A methionine on one of the target's helices sits amid the hydrophobic side chains of a three-helix, 67-residue minibinder. The target is a DUF2442 domain-containing protein from Cytophagales. Every structure and every effect on binding described here is computed, not measured.

Target sequence: MSTSQTSKKKFDPIDSMIFQEGLRIQKLFFDLDLDLMLVVLNNKKVLKESISKFRLLKGATLEQLEQYKISRTGVHWPALDEDLSLRGFLKTAMLSSVHQENVVA

Starting binder: QELEEEFSFALLEAAPEEIDDFFDNFDKNNPVHRVLFLILLRILYGFPGPKSGSPFAREMYREVFGQ

Co-folded model of the target and the binder:
């Protein structure tokens, strides 16, 4: 498929996954004692983050953290004014994978 | 075997800045981006290689490597 337009966007694998294949966040889980947020994708892959990494989530109660809204491109907390992107969660996952491979070797 | 060594070498050289560049401005002709793309396919789709894996993952592989 090589038909091109000069003003067309170039291939972006993340956009393709999100908008063509439909990869999206399905649900979040939180554990305040472990400072842990689990991001479950609709293909059942699980990404993890530290709650305290995000200033506007730090110190929130579990009830406040549970009041999130999922969008095609991420998740936001209207009451906490935080908005996090799936692209950002994927970047963190890649950074962890790269470091893990280096350590194992 | 050669692929695994090259994969490990590229991972050792991938700086956080290059990972940012991958996510912000993917270039299928950039050797580092191509390796990071394979890591992404492995993480998200369990991509074992171009001969197997899901139809979508193989199509994405072809977009990057078959062009």
């Amino acid at each position: 498929m090589s038909t091109s337009q000069t003003s067309k966007k170039k291939f972006d694998p993340i956009d393709s996954m999100i908008f063509q294949e439909g990869l999206r966040i399905q649900k979040l889980f939180f554990d305040l004692d472990l400072d842990l947020m689990l991001v479950v994708l609709n293909n059942k892959k699980v990404l993890k983050e530290s709650i305290s990494k995000f200033r506007l989530l730090k110190g929130a109660t579990l009830e406040q953290l549970e009041q999130y809204k999922i969008s095609r491109t991420g998740v936001h907390w209207p009451a906490l004014d935080e908005d996090l992107s799936l692209r950002g969660f994927l970047k963190t996952a890649m950074l962890s994978s790269v470091h893990q491979e280096n350590v194992v070797a | 075997q050669e692929l695994e060594e090259e994969f490990s070498f590229a991972l050792l050289e991938a700086a956080p800045e290059e990972i940012d560049d991958f996510f912000d401005n993917f270039d299928k002709n950039n050797p580092v981006h191509r390796v990071l793309f394979l890591i992404l396919l492995r993480i998200l789709y369990g991509f074992p290689g171009p001969k197997s894996g899901s139809p979508f993952a193989r199509e994405m592989y072809r977009e990057v490597f078959g062009q």

The binder's Ile43 rests on target Ser97, and its Tyr45 on target Met17 and Glu21. Do the mutations I43V and Y45W give the target a stronger predicted partner? No, a weaker one. Val43 moves to target Ala93 and makes a backbone hydrogen bond to Lys45, while Trp45 keeps only Met17. Either could be responsible, and the starting design stays.

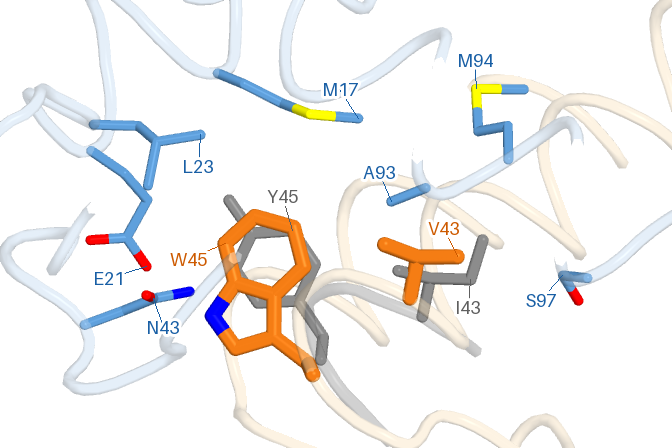
I43V and Y45W near target Met17, Glu21, Ala93 and Ser97, with old side chains gray, new ones orange and target residues blue. Here and below, any dashes link polar atoms that lie close in one sampled model; the description keeps to bonds found in a majority of the models.

Binder Leu40 lies against target Ile14, Met17 and Met94, the methionine above, while binder Phe56 covers Ser16, Met17, Gln20 and Glu21. Does the L40K, F56Y variant retain, exceed or fall short of the starting design's predicted binding? It falls far short. The pose shifts, Lys40 forms salt bridges with target Asp12 and Asp15, and Tyr56 loses Ser16 and Gln20. A charge may fit poorly in this hydrophobic patch.

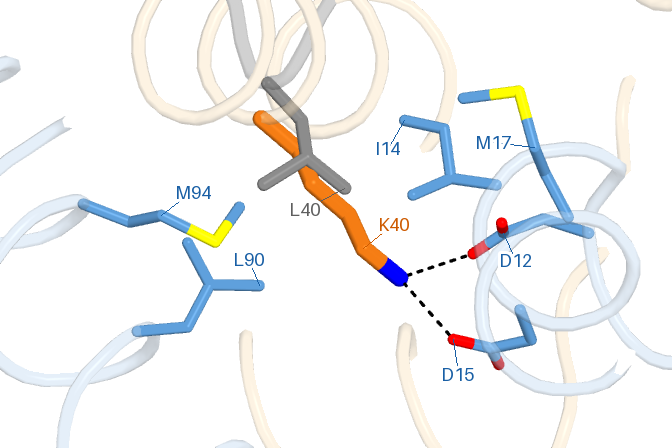
L40K among target Asp12, Ile14, Asp15, Met17 and Met94.

The binder's Glu18 has no steady partner, and its Glu63 leans on target Phe11. Are E18N and E63I worth making? Probably, yes: a gain in binding is predicted, and both are carried forward. Asn18 stays free and Ile63 keeps Phe11, whose ring plausibly prefers hydrocarbon to a carboxylate. The binder's first helix also picks up target Val98 and Lys91 contacts.

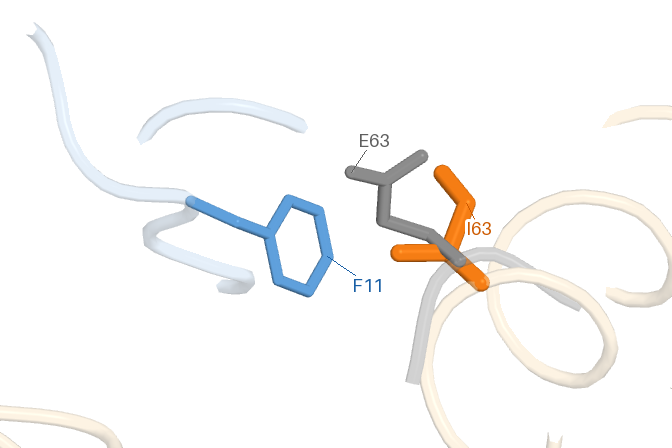
E63I beside target Phe11.

Binder Asn25 grazes target Lys10, and Leu40 still occupies its hydrophobic patch. If the binder carried N25M and L40Y, would predicted binding get stronger? No, it would weaken sharply against the best design so far. No reliable pose emerges. Tyrosine may, like lysine, be too polar or too long for position 40, though neither is tested alone.

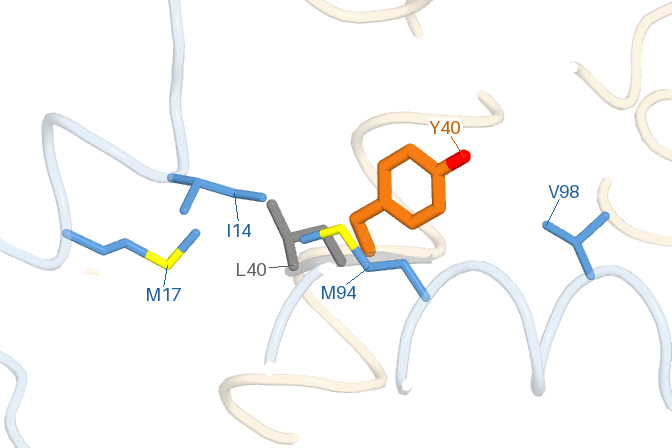
L40Y with target Ile14, Met17, Met94 and Val98.

The binder's Asp20 forms a salt bridge with target Lys91, and its Phe26 covers Phe11 and Pro13, with a backbone hydrogen bond to Lys10. Do D20P and F26D make a stronger predicted partner? No, a far weaker one, which cannot be placed with confidence. Proline removes the charge and may distort the helix, while aspartate offers little to a nonpolar surface.

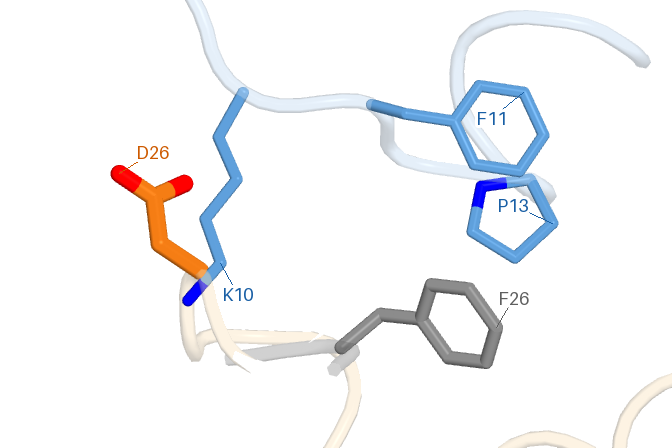
F26D, laid onto the earlier design's pose, by target Lys10, Phe11 and Pro13.

Binder Phe26 lies on target Phe11 and Pro13, and Phe56 on the stretch from Ser16 to Glu21. How does predicted binding with F26W and F56M compare with the best design so far? It falls short. Trp26 trades target Phe11 and Lys10 for Asp12, and Met56 keeps only Glu21. Phenylalanine's shape seems to suit one or both sites better.

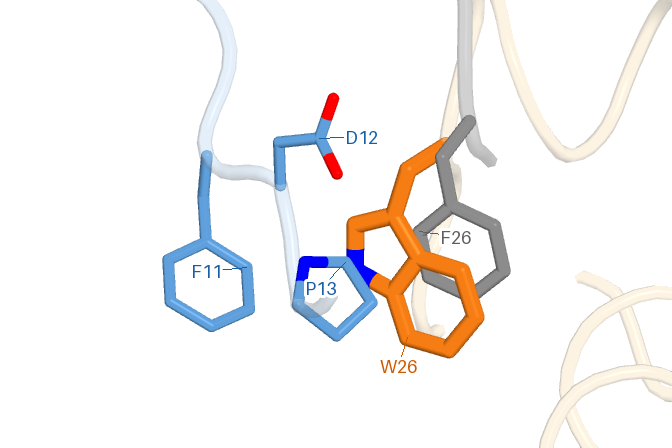
F26W near target Phe11, Asp12 and Pro13.

Binder Pro16 touches target Val98, and Phe22 touches Ile14 and Met94. Binder Leu44 meets target Met17, Leu23 and Leu90, its backbone bonded to Asn43. Are P16S, F22W and L44Y worthwhile? Probably not; binding is predicted to fall steeply. Ser16 hydrogen-bonds to target His99 and Trp22 adds Pro13, but Tyr44, now bonded to Leu90's backbone, loses Leu23 and Asn43. The larger rings may crowd the interface.

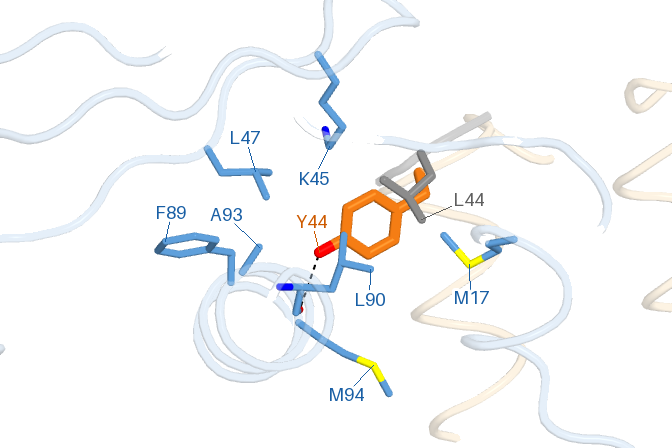
L44Y among target Met17, Lys45 and Leu90.

The binder's Phe9 has no lasting contact, and its Phe37 sits on target Pro13. Would F9W and F37M strengthen modelled binding? No, they would weaken it. Trp9 stays free and Met37 keeps Pro13, but binder Phe22 and Leu40 both lose target Ile14. A ring at 37 may help support that neighboring packing.

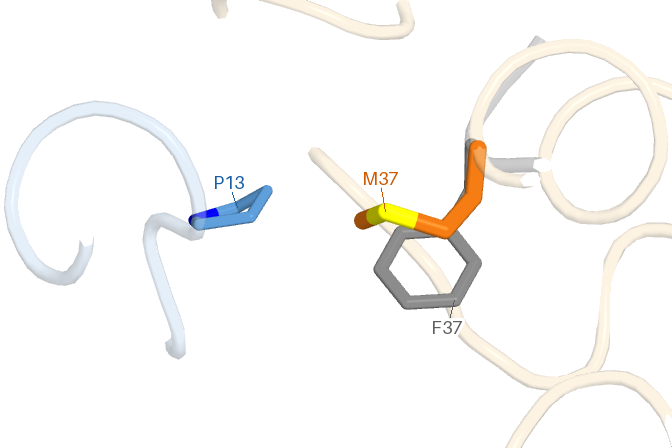
F37M against target Pro13.

Binder Ala14 has no steady partner, Pro16 touches target Val98, and Phe23 spans Ile14, Arg87, Leu90, Lys91 and Met94. Do A14E, P16A and F23L give the target a stronger predicted partner? Yes, and this becomes the best design so far. Glu14 is free, Ala16 brushes target Leu95 and Val98, and the new leucine keeps only Lys91 and a backbone bond to Arg87. Binder Ile39 gains target Met94 and Leu40 gains Leu90, so a smaller neighbor may let the second helix settle. Removing proline could also steady the first.

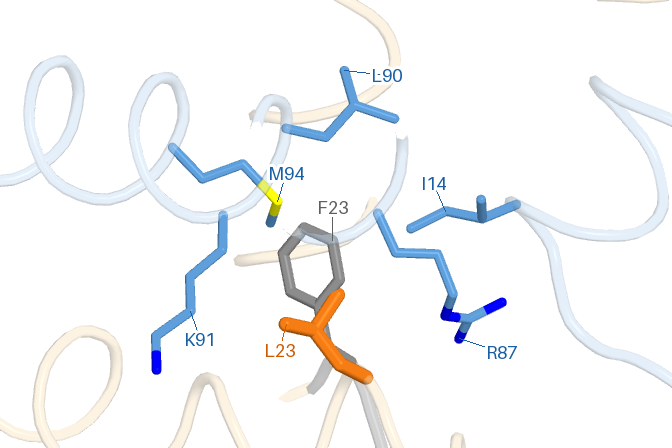
F23L with target Ile14, Arg87, Leu90, Lys91 and Met94.

Neither Lys28 nor Glu59 of the binder steadily touches the target. Does a variant with K28P and E59R retain, exceed or miss the current predicted binding? It falls short. The new residues find no partners either, so the contacts do not explain the loss.

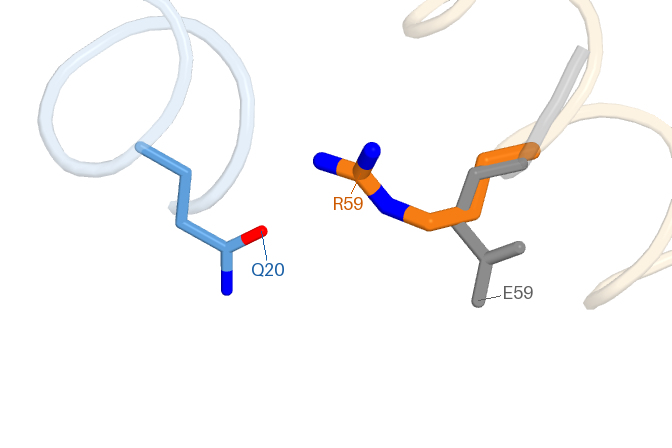
E59R near target Gln20.

The binder's Ile19 nestles against target Lys91, Met94 and Leu95, and its Phe26 against Phe11 and Pro13. Is I19A with F26D worth it? Probably not; a large drop in binding is predicted. No dependable pose is found. Both mutations strip away hydrophobic surface, and F26D's recurrence in such a result casts suspicion on it without isolating it.

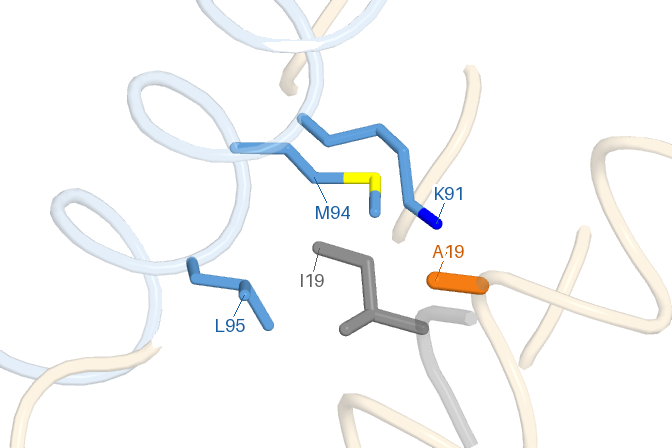
I19A facing target Lys91, Met94 and Leu95.

Binder Glu6 has no regular contact, and Phe9 now touches target Ala105. With E6L and F9R, would predicted binding get stronger? Yes, it would, and both are kept. Leu6 stays free, while Arg9 lies against target Asn102 and hydrogen-bonds to its backbone. Binder Leu3 and Glu4 also reach target Ser97 and Glu101, suggesting a better-anchored N-terminus.

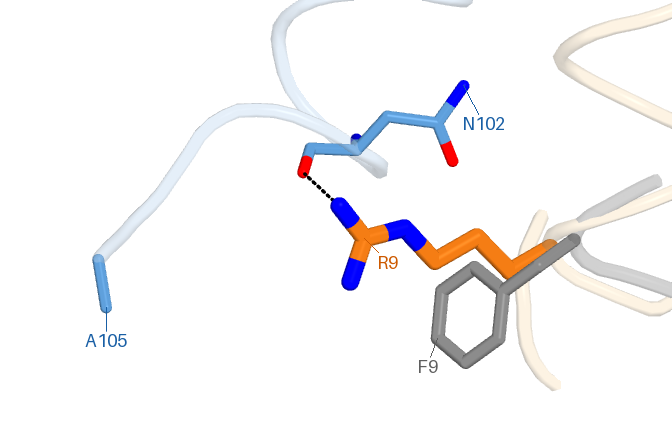
F9R beside target Asn102 and Ala105.

The binder's Asp20 pairs with target Lys91, and its Phe56 rests on Ser16, Met17 and Glu21. Do D20E and F56Y yield a stronger predicted partner than the best design so far? No, a much weaker one. Glu20 preserves the salt bridge and Tyr56 hydrogen-bonds to target Ser16 and the Met17 backbone, yet binder Leu3 and Glu4 let go. F56Y has now accompanied two large losses, so its hydroxyl may be awkward here.

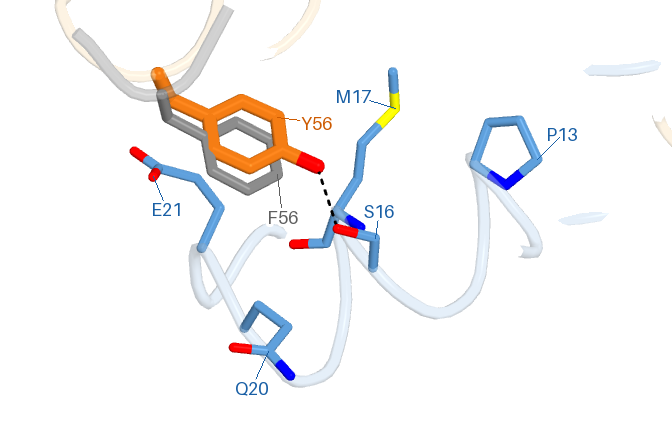
F56Y near target Ser16, Met17 and Glu21.

Binder Leu12 skims target Val98 and Asn102, Asp20 pairs with Lys91, and Phe37 touches Pro13. Does the L12I, D20E, F37Y variant match, beat or trail the current predicted binding? It trails. Ile12 also brushes target Glu101, Glu20 holds its salt bridge, and Tyr37 adds Phe11. Binder Leu3 and Glu4 again detach, which may outweigh those additions.

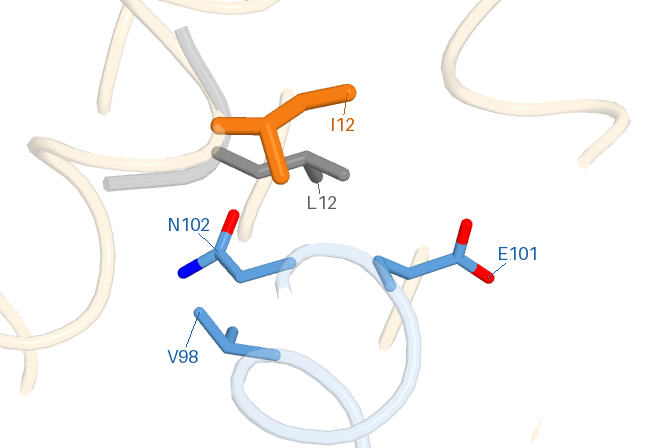
L12I by target Val98, Glu101 and Asn102.

Binder Glu4 sits against the like-charged target Glu101, with Asp20 on Lys91 and Phe37 on Pro13. Are E4Y, D20E and F37A worth trying? Probably not; predicted binding drops heavily, and the pose is uncertain. Any relief of repulsion may be swamped by losing the ring at 37, although D20E is also common to these recent losses.

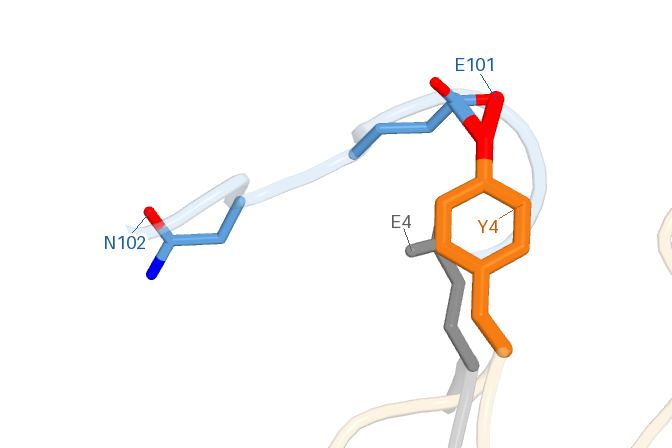
E4Y near target Glu101 and Asn102.

The binder's Gln1 just reaches target Glu101, and its Ile19 contacts Lys91, Met94 and Leu95. Would Q1E and I19L tighten predicted binding? No, they would loosen it. Leu19 keeps the same partners, but Glu1 has none and binder Leu3 loses target Ser97. Added negative charge near target Glu101 is a plausible cause.

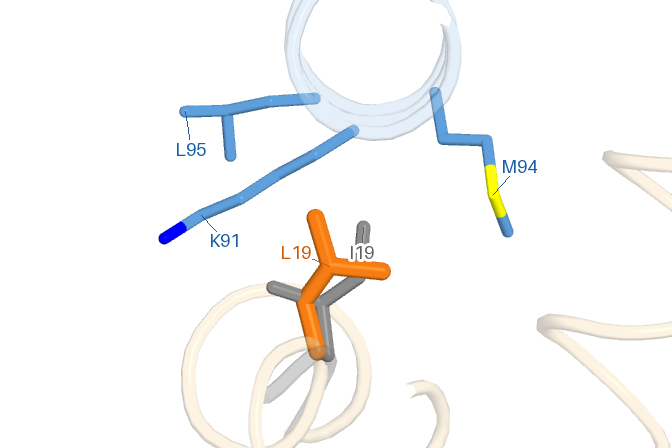
I19L against target Lys91, Met94 and Leu95.

The best design overall carries E6L, F9R, A14E, P16A, E18N, F23L and E63I. It is predicted to bind far better than the start, with a confidently modelled interface.

Final binder: QELEELFSRALLEEAAENIDDFLDNFDKNNPVHRVLFLILLRILYGFPGPKSGSPFAREMYRIVFGQ

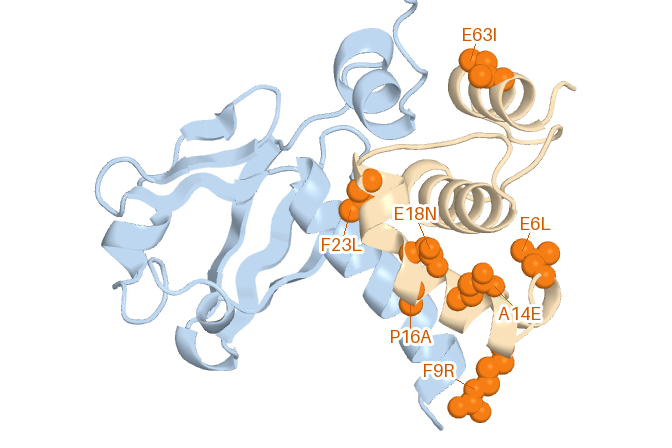
The final complex, with the target pale blue, the binder pale orange and side chains that differ from the start as orange spheres.

The predictions favor hydrophobic cover for target Met94 and Met17, supplied by binder Ile19, Phe22, Leu36, Ile39, Leu40, Ile43, Leu44 and Tyr45, with phenylalanine at 56. Target Phe11 and Pro13 call for nonpolar partners too: phenylalanines at binder positions 26 and 37, plus Met60, Ile63 and Val64. At the edges, they favor binder Asp20 and a leucine at 23 against target Lys91, and binder Arg9 bonded to the backbone of target Asn102.

They disfavor variants with lysine or tyrosine at binder position 40, tyrosine at 44 or 56, aspartate at 26, glutamate or proline at 20, or alanine at 19 or 37. Because mutations always come in groups, each preference is an inference, but new polar bonds repeatedly fail to make up for a disturbed fit in these models.